# Shaping a minibinder for a Streptomyces DUF6299 family protein

Target, a DUF6299 family protein from an unclassified Streptomyces: MPLRPVLGALGAATAAVLALSTPATAAPGDNLTIDQTARLSADGTVTVYGTYRCFDASGPAFVGAAISQDPSATRYGIGGTRAVCDGAYHRWHDSGTVTSNRLTPGPARVEAALVELRPHNGLPLPHIHASHERNVVLVED

Starting binder, 72 residues: NEFIRKFLRTLKKFLLLQPDKNGTIIFIIFKIMKKFLQELKEEGKLSEEEQKELNELKKEFKEKISKKYEEQ

The two are predicted to dock like this:
Amino acid sequence: MPLRPVLGALGAATAAVLALSTPATAAPGDNLTIDQTARLSADGTVTVYGTYRCFDASGPAFVGAAISQDPSATRYGIGGTRAVCDGAYHRWHDSGTVTSNRLTPGPARVEAALVELRPHNGLPLPHIHASHERNVVLVED
Amino acid sequence: NEFIRKFLRTLKKFLLLQPDKNGTIIFIIFKIMKKFLQELKEEGKLSEEEQKELNELKKEFKEKISKKYEEQ
Repeated sequence: MPLRPVLGALGAATAAVLALSTPATAAPGDNLTIDQTARLSADGTVTVYGTYRCFDASGPAFVGAAISQDPSATRYGIGGTRAVCDGAYHRWHDSGTVTSNRLTPGPARVEAALVELRPHNGLPLPHIHASHERNVVLVED
Repeated sequence: NEFIRKFLRTLKKFLLLQPDKNGTIIFIIFKIMKKFLQELKEEGKLSEEEQKELNELKKEFKEKISKKYEEQ
């Protein structure tokens, strides 16, 4: 006979059971977002903002970003910032100076990654927790 | 120490893969690895030889990556 009311309670338990039957994907999800607005200062400094969440890092973790703006295919690296993988949501921001004056206010594209340098047999290797790319608007400070 | 030397070797391998060639994510990873080594240097955890190797890697990266970005 159908156990629909029990399925409501077992729905939560069934989600846990399904998580147990999926080896690497049962853990709570990592997350990375990019805010729609980034800032461009007069000296060419770009600041990108967002949020992240990650869990149980074995090595140091960082959020890094790069920005580009049509029609140029050039991608400008924006430093990098330490991340804390404690399961809580945190805000991140990253600032870098683009000395070529190639960025202007208006539409741009940001790519970001949350990366852990995870030891594997004593060798720190990059492990990507999350990546995201988004169209943003550069606004002049 | 052996951890830092393994990490430098790994970073040199990433440079040979031309981290800006086919993916911004690989470029981002390379910059993150370089930042981690810079933090270790600032904490006094790199030997003089390791610092020299890091400086040479930074120069090589700037030459290879900057040329691609300027042409693009």

The site is a face of the target's strands. The binder's first helix lies against target Leu117, Pro124 and Pro126. Its second crosses target Phe62, Gly64, Ala66 and Val115, and its tail reaches target Arg75.

Every structure here is a computed model, and every outcome is a prediction drawn from such models. Mutations are always in the binder, and each variant is compared with the working design, the best so far.

## The helices against the strands

Q: How does Phe3Tyr/Ile28Phe/Tyr69Gln fare?

A: It scores far below the starting design and yields no reliable pose. Binder Ile28 originally sits against target Gly64, Ala65, Ala66 and Ala112. A phenyl ring may be too bulky there, though the other mutations could share the blame.

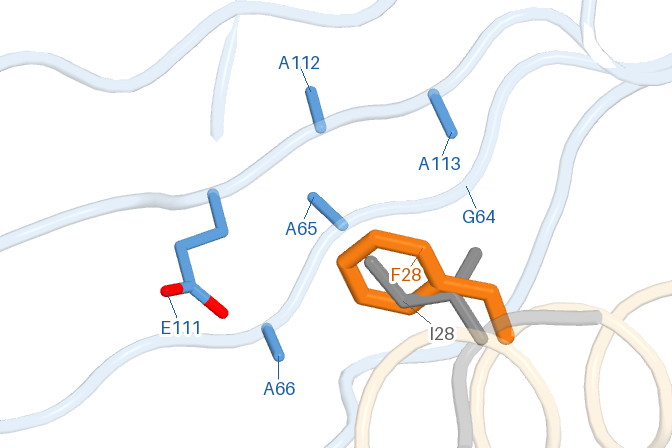
Ile28Phe, with the old side chain gray, the new one orange, and target residues including Gly64, Ala66 and Ala112 blue. In every panel, a dashed line is a polar contact in that particular model; the discussion ignores those that don't recur across predictions.

Q: What does Thr10Ile/Lys31Thr do?

A: It scores about level. Isoleucine turns a glancing contact into packing on target Leu123 and Pro124, while threonine gives up lysine's contact with target Gly77. The changes may cancel, or both may be minor.

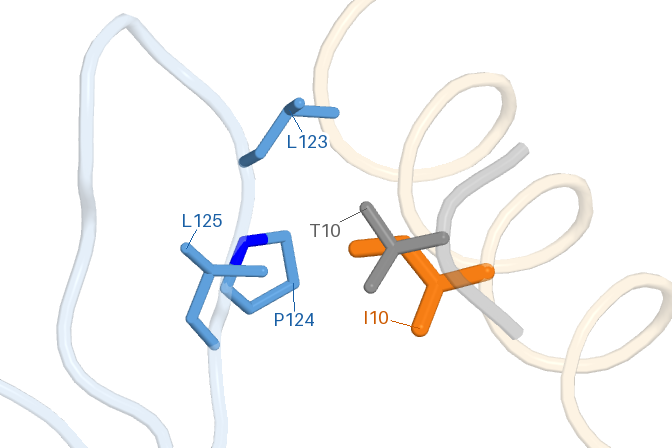
Thr10Ile beside target Leu123, Pro124 and Leu125.

Q: And Phe7Ile/Lys31Arg?

A: This also scores about the same, so the starting design stays. The smaller residue 7 keeps target Pro124 but loses Leu117, and arginine rests on target Gly77 as lysine does.

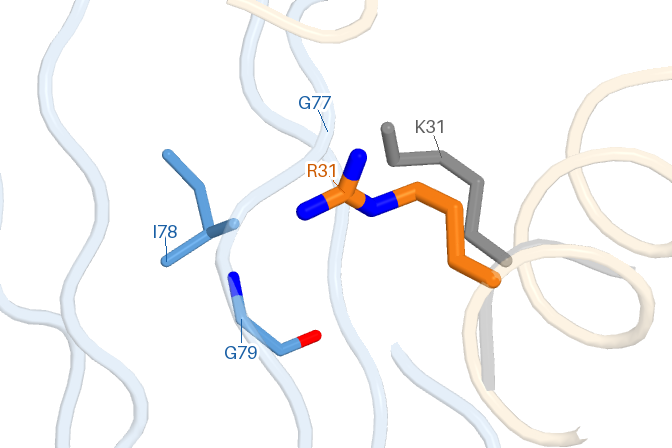
Lys31Arg near target Gly77, Ile78 and Gly79, with the old binder laid onto the new pose.

Q: What comes of Phe3Tyr/Phe7Leu/Ile32Val?

A: It scores above the start and becomes the working design. Binder residues 3 and 7 both keep target Pro124, though 7 loses Leu117. Valine keeps target Phe62 but loses Val115. The pose shifts, and binder Lys6 gains a hydrogen bond to the backbone of target Gly122. Smaller side chains may let the helices settle differently, but no single mutation can take the credit.

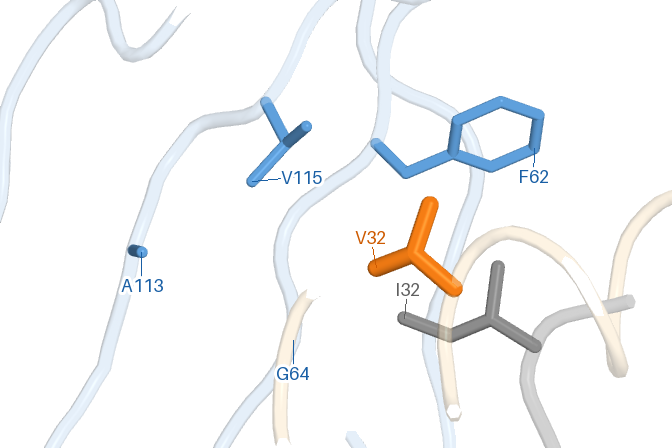
Ile32Val near target Phe62, Gly64 and Val115.

## The aromatic contacts and the loops

Q: Where does Phe14Trp/Phe27Tyr/Lys68Val land?

A: It scores level with the working design. Both rings keep their partners, target Pro126 for residue 14 and target Ala66 and Gly77 for residue 27. Tyrosine adds a hydrogen bond to that glycine's backbone without evident benefit. Binder residue 68 bonds to target Arg75 backbone to backbone, which valine does too.

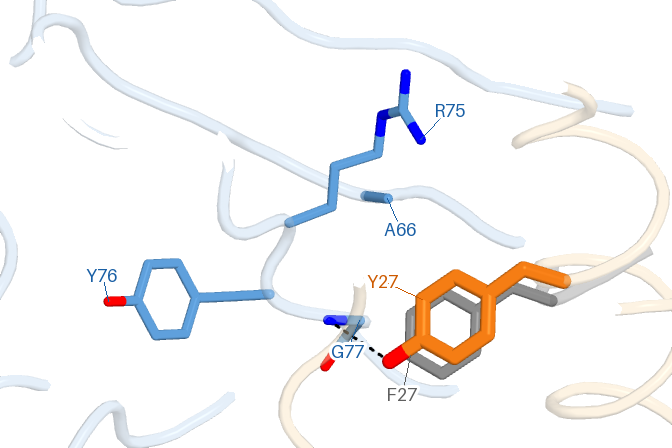
Phe27Tyr beside target Ala66 and Gly77.

Q: What about Gln18Asn/Gly23Asn/Ile26Val?

A: The score is essentially unchanged. These positions, in the connecting loop and second helix, make no lasting target contact before or after.

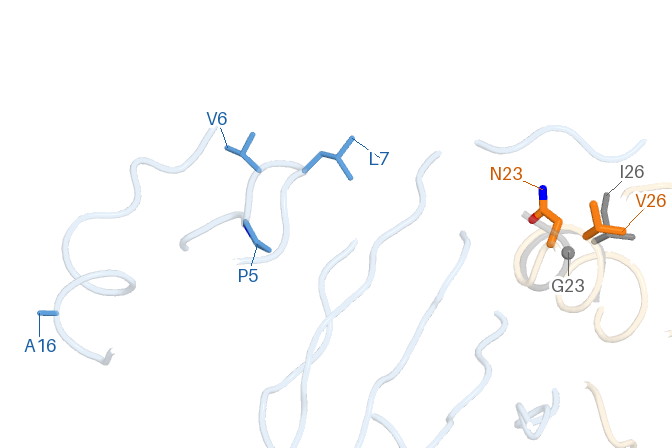
Ile26Val and Gly23Asn, with target Pro5, Val6, Leu7 and Ala16.

Q: How does Gln18Met/Asn22Ala/Tyr69Trp compare?

A: It scores below the working design. Tryptophan keeps tyrosine's place on target Arg75, alanine only grazes that arginine, and residue 18 stays out of contact. Binder Lys6 loses its hydrogen bond and its contact with target Pro124, while binder Ile28 loses target Glu111. These indirect losses may matter, but do not identify a culprit.

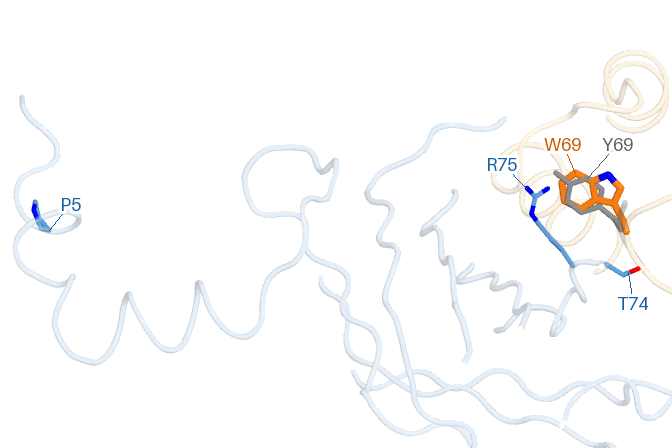
Tyr69Trp near target Thr74 and Arg75.

Q: What happens with Leu7Tyr alone?

A: The variant scores below the working design. Leucine touches target Pro124, whereas tyrosine adds target Leu123, Leu125 and a hydrogen bond to the proline's backbone. However, the pose shifts, parting binder Tyr3 from target Pro124 and binder Lys6 from target Gly122. The local gain seems to cost the neighbors their fit.

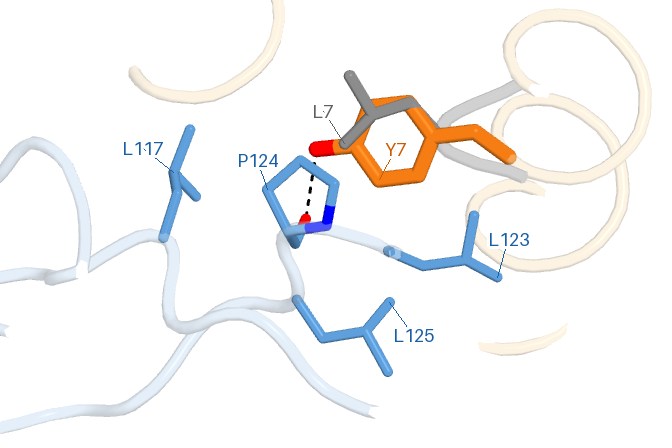
Leu7Tyr near target Leu123, Pro124 and Leu125, with the old binder laid onto the new pose.

Q: And Thr10Ala/Glu70Val/Gln72Asn?

A: Together they score about even. Alanine loses threonine's hydrogen bond to the backbone of target Pro124, while asparagine gains one to that of target Thr97. Valine preserves residue 70's backbone pairing with target Arg75 and Gly77.

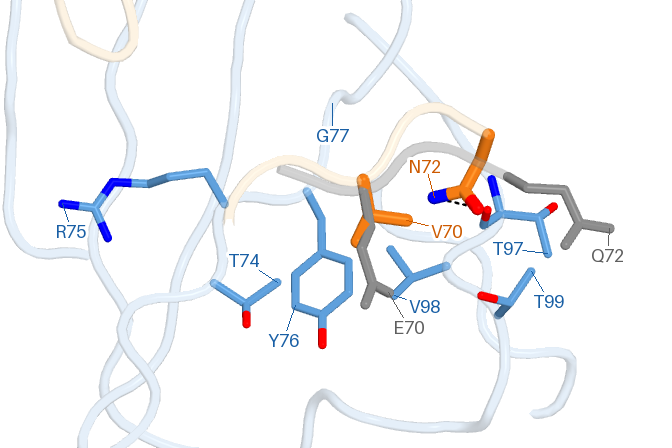
Glu70Val and Gln72Asn along target Thr74 to Gly77 and Thr97 to Thr99.

## Around target Phe62 and Arg82

Q: What does Phe36Asn do?

A: It scores above the working design and is carried forward. Asparagine keeps target Phe62 and Leu117 but drops the ring's contacts with target Pro60 and Arg82. Binder Leu7 now reaches target Leu117, and binder Val32 reaches target Val115 and Leu117. Removing bulk plausibly lets these hydrophobic neighbors seat more closely.

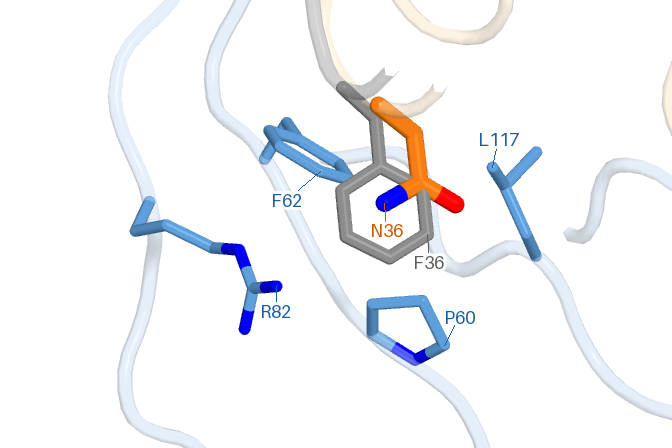
Phe36Asn among target Pro60, Phe62, Arg82 and Leu117.

Q: How does Glu39Ser fare?

A: It scores far below the new working design. Glutamate lies against target Phe62 and forms a salt bridge with target Arg82. Short, uncharged serine does neither, which probably explains the drop.

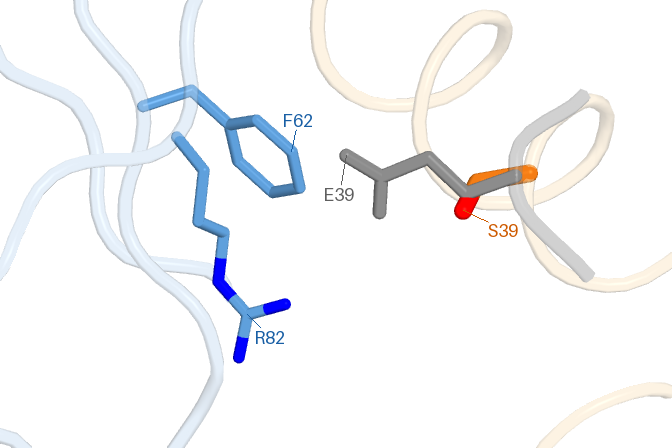
Glu39Ser with target Phe62 and Arg82.

Q: What about Tyr3Trp/Glu39Asp/Glu70Arg?

A: This combination scores below the working design. Tryptophan adds target Leu117, and residue 70 pairs with the backbone of target Arg75 and Gly77. Aspartate keeps the negative charge but, one carbon shorter, loses the salt bridge and only brushes target Phe62. Lost reach is a likely cause, though it is not isolated here.

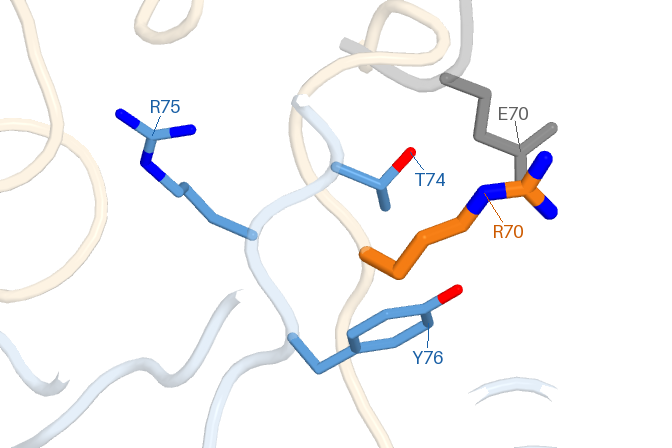
Glu70Arg beside target Thr74, Arg75 and Tyr76, with the old binder laid onto the new pose.

## The tail and the hydrophobic center

Q: Where does Lys31Gln/Gln72Asn land?

A: It scores above the working design and replaces it. Binder residue 31 lets go of target Gly77, the previously free residue 72 settles on target Gly96, and binder Glu70 gains a salt bridge with target Arg102. A better seated tail may help, but Gln72Asn also appears in an earlier level variant, so neither mutation earns sole credit.

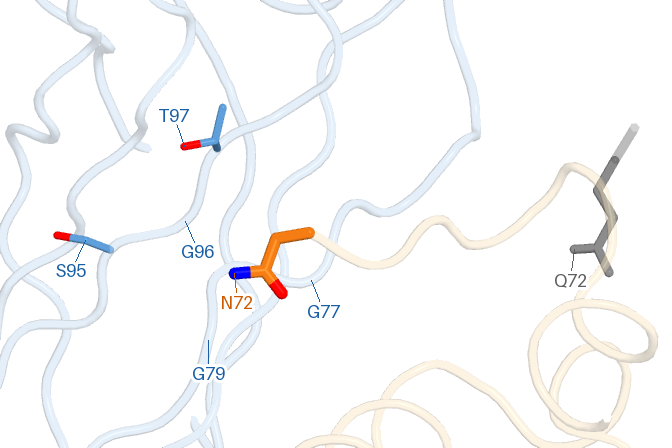
Gln72Asn near target Ser95, Gly96 and Thr97, with the old binder laid onto the new pose.

Q: What comes of Tyr3Leu/Val32Ile?

A: The pair scores far below the working design. Leucine loses the ring's contacts with target Pro60 and Pro124, while isoleucine trades target Leu117 for Gly64. Binder Leu7 also loses target Leu117. The missing ring, the added bulk at 32, or both could be responsible.

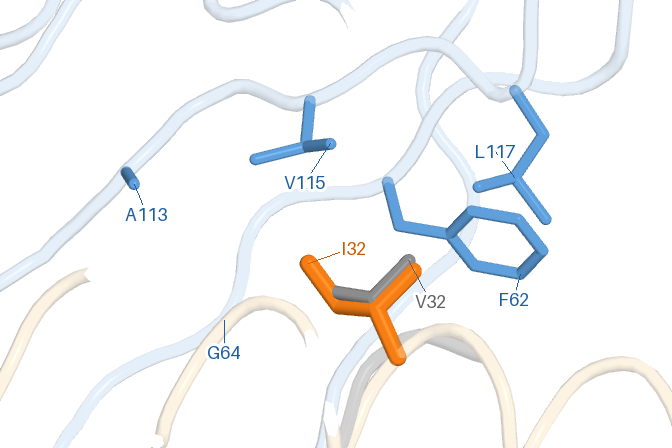
Val32Ile among target Phe62, Gly64, Val115 and Leu117.

Q: How does Thr10Ala/Ile25Leu/Glu70Val compare?

A: It scores about the same. Alanine again gives up the hydrogen bond to target Pro124, and valine loses the bridge to target Arg102. Leucine firms up a faint contact with target Ile128, which may compensate, or the losses may simply be cheap.

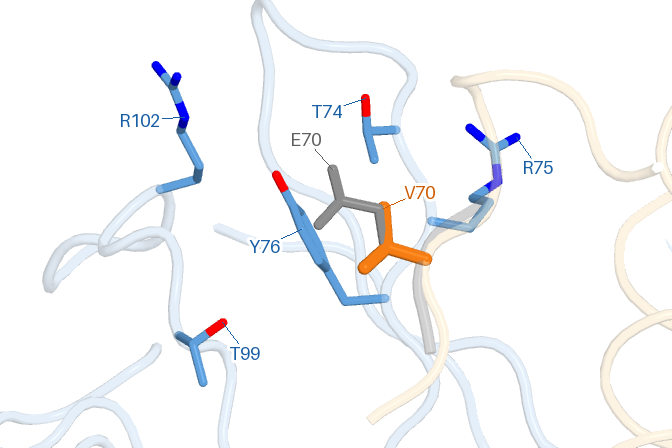
Glu70Val near target Thr74, Tyr76 and Arg102.

Q: And Leu7Tyr/Val32Gly?

A: This one scores far below the working design. Glycine strips away valine's packing on target Phe62, Val115 and Leu117, and it generally destabilizes helices. Tyrosine keeps target Leu117 but loses Pro124. Since Leu7Tyr alone is unfavorable in an earlier design, both may contribute.

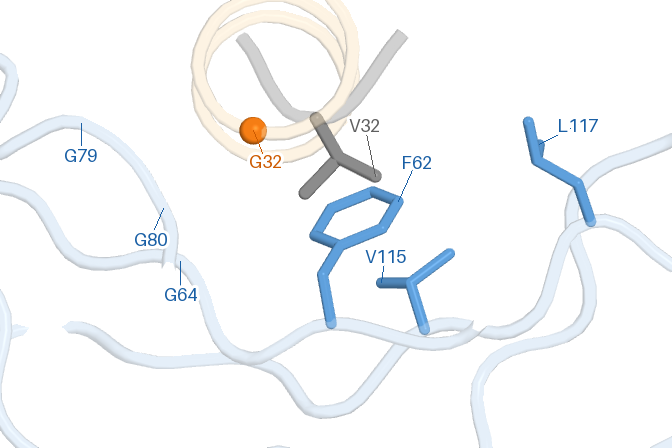
Val32Gly near target Phe62, Gly80, Val115 and Leu117.

Q: What happens with Glu70Val alone?

A: It scores level, and the working design stays. The salt bridge to target Arg102 disappears, while packing on target Thr74 and Tyr76 and backbone bonds to target Arg75 and Gly77 remain. This bridge appears dispensable, unlike the contacts of binder Glu39.

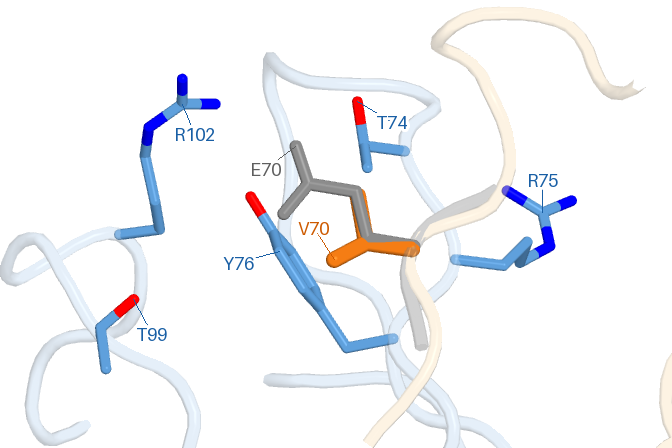
Glu70Val with target Arg75, Tyr76 and Arg102.

## The whole interface

The best design carries Phe3Tyr/Phe7Leu/Lys31Gln/Ile32Val/Phe36Asn/Gln72Asn. It scores far above the start, and its interface is predicted with confidence.

Final binder: NEYIRKLLRTLKKFLLLQPDKNGTIIFIIFQVMKKNLQELKEEGKLSEEEQKELNELKKEFKEKISKKYEEN

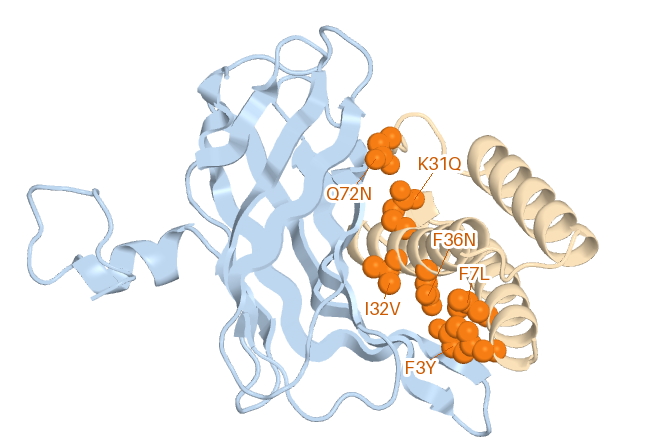
The final complex, with the target pale blue, the binder pale orange, and side chains that differ from the start as orange spheres.

The clearest lessons come from single mutations. The predictions favor glutamate at binder position 39, long enough to reach target Arg82 and Phe62. They prefer asparagine to phenylalanine at 36, and leucine to tyrosine at 7.

Combined mutations suggest, less firmly, tyrosine at 3 against target Pro60 and Pro124, isoleucine at 28 over the target's small residues, and valine at 32 between target Phe62, Val115 and Leu117. The tail pairs with a target strand through its backbone and tolerates valine at 68 or 70.

The predictions disfavor shortening residue 39, and variants with leucine at 3, phenylalanine at 28 or glycine at 32 all fare poorly. Overall, they favor side chains sized to let both helices sit well together over extra contacts at any one position.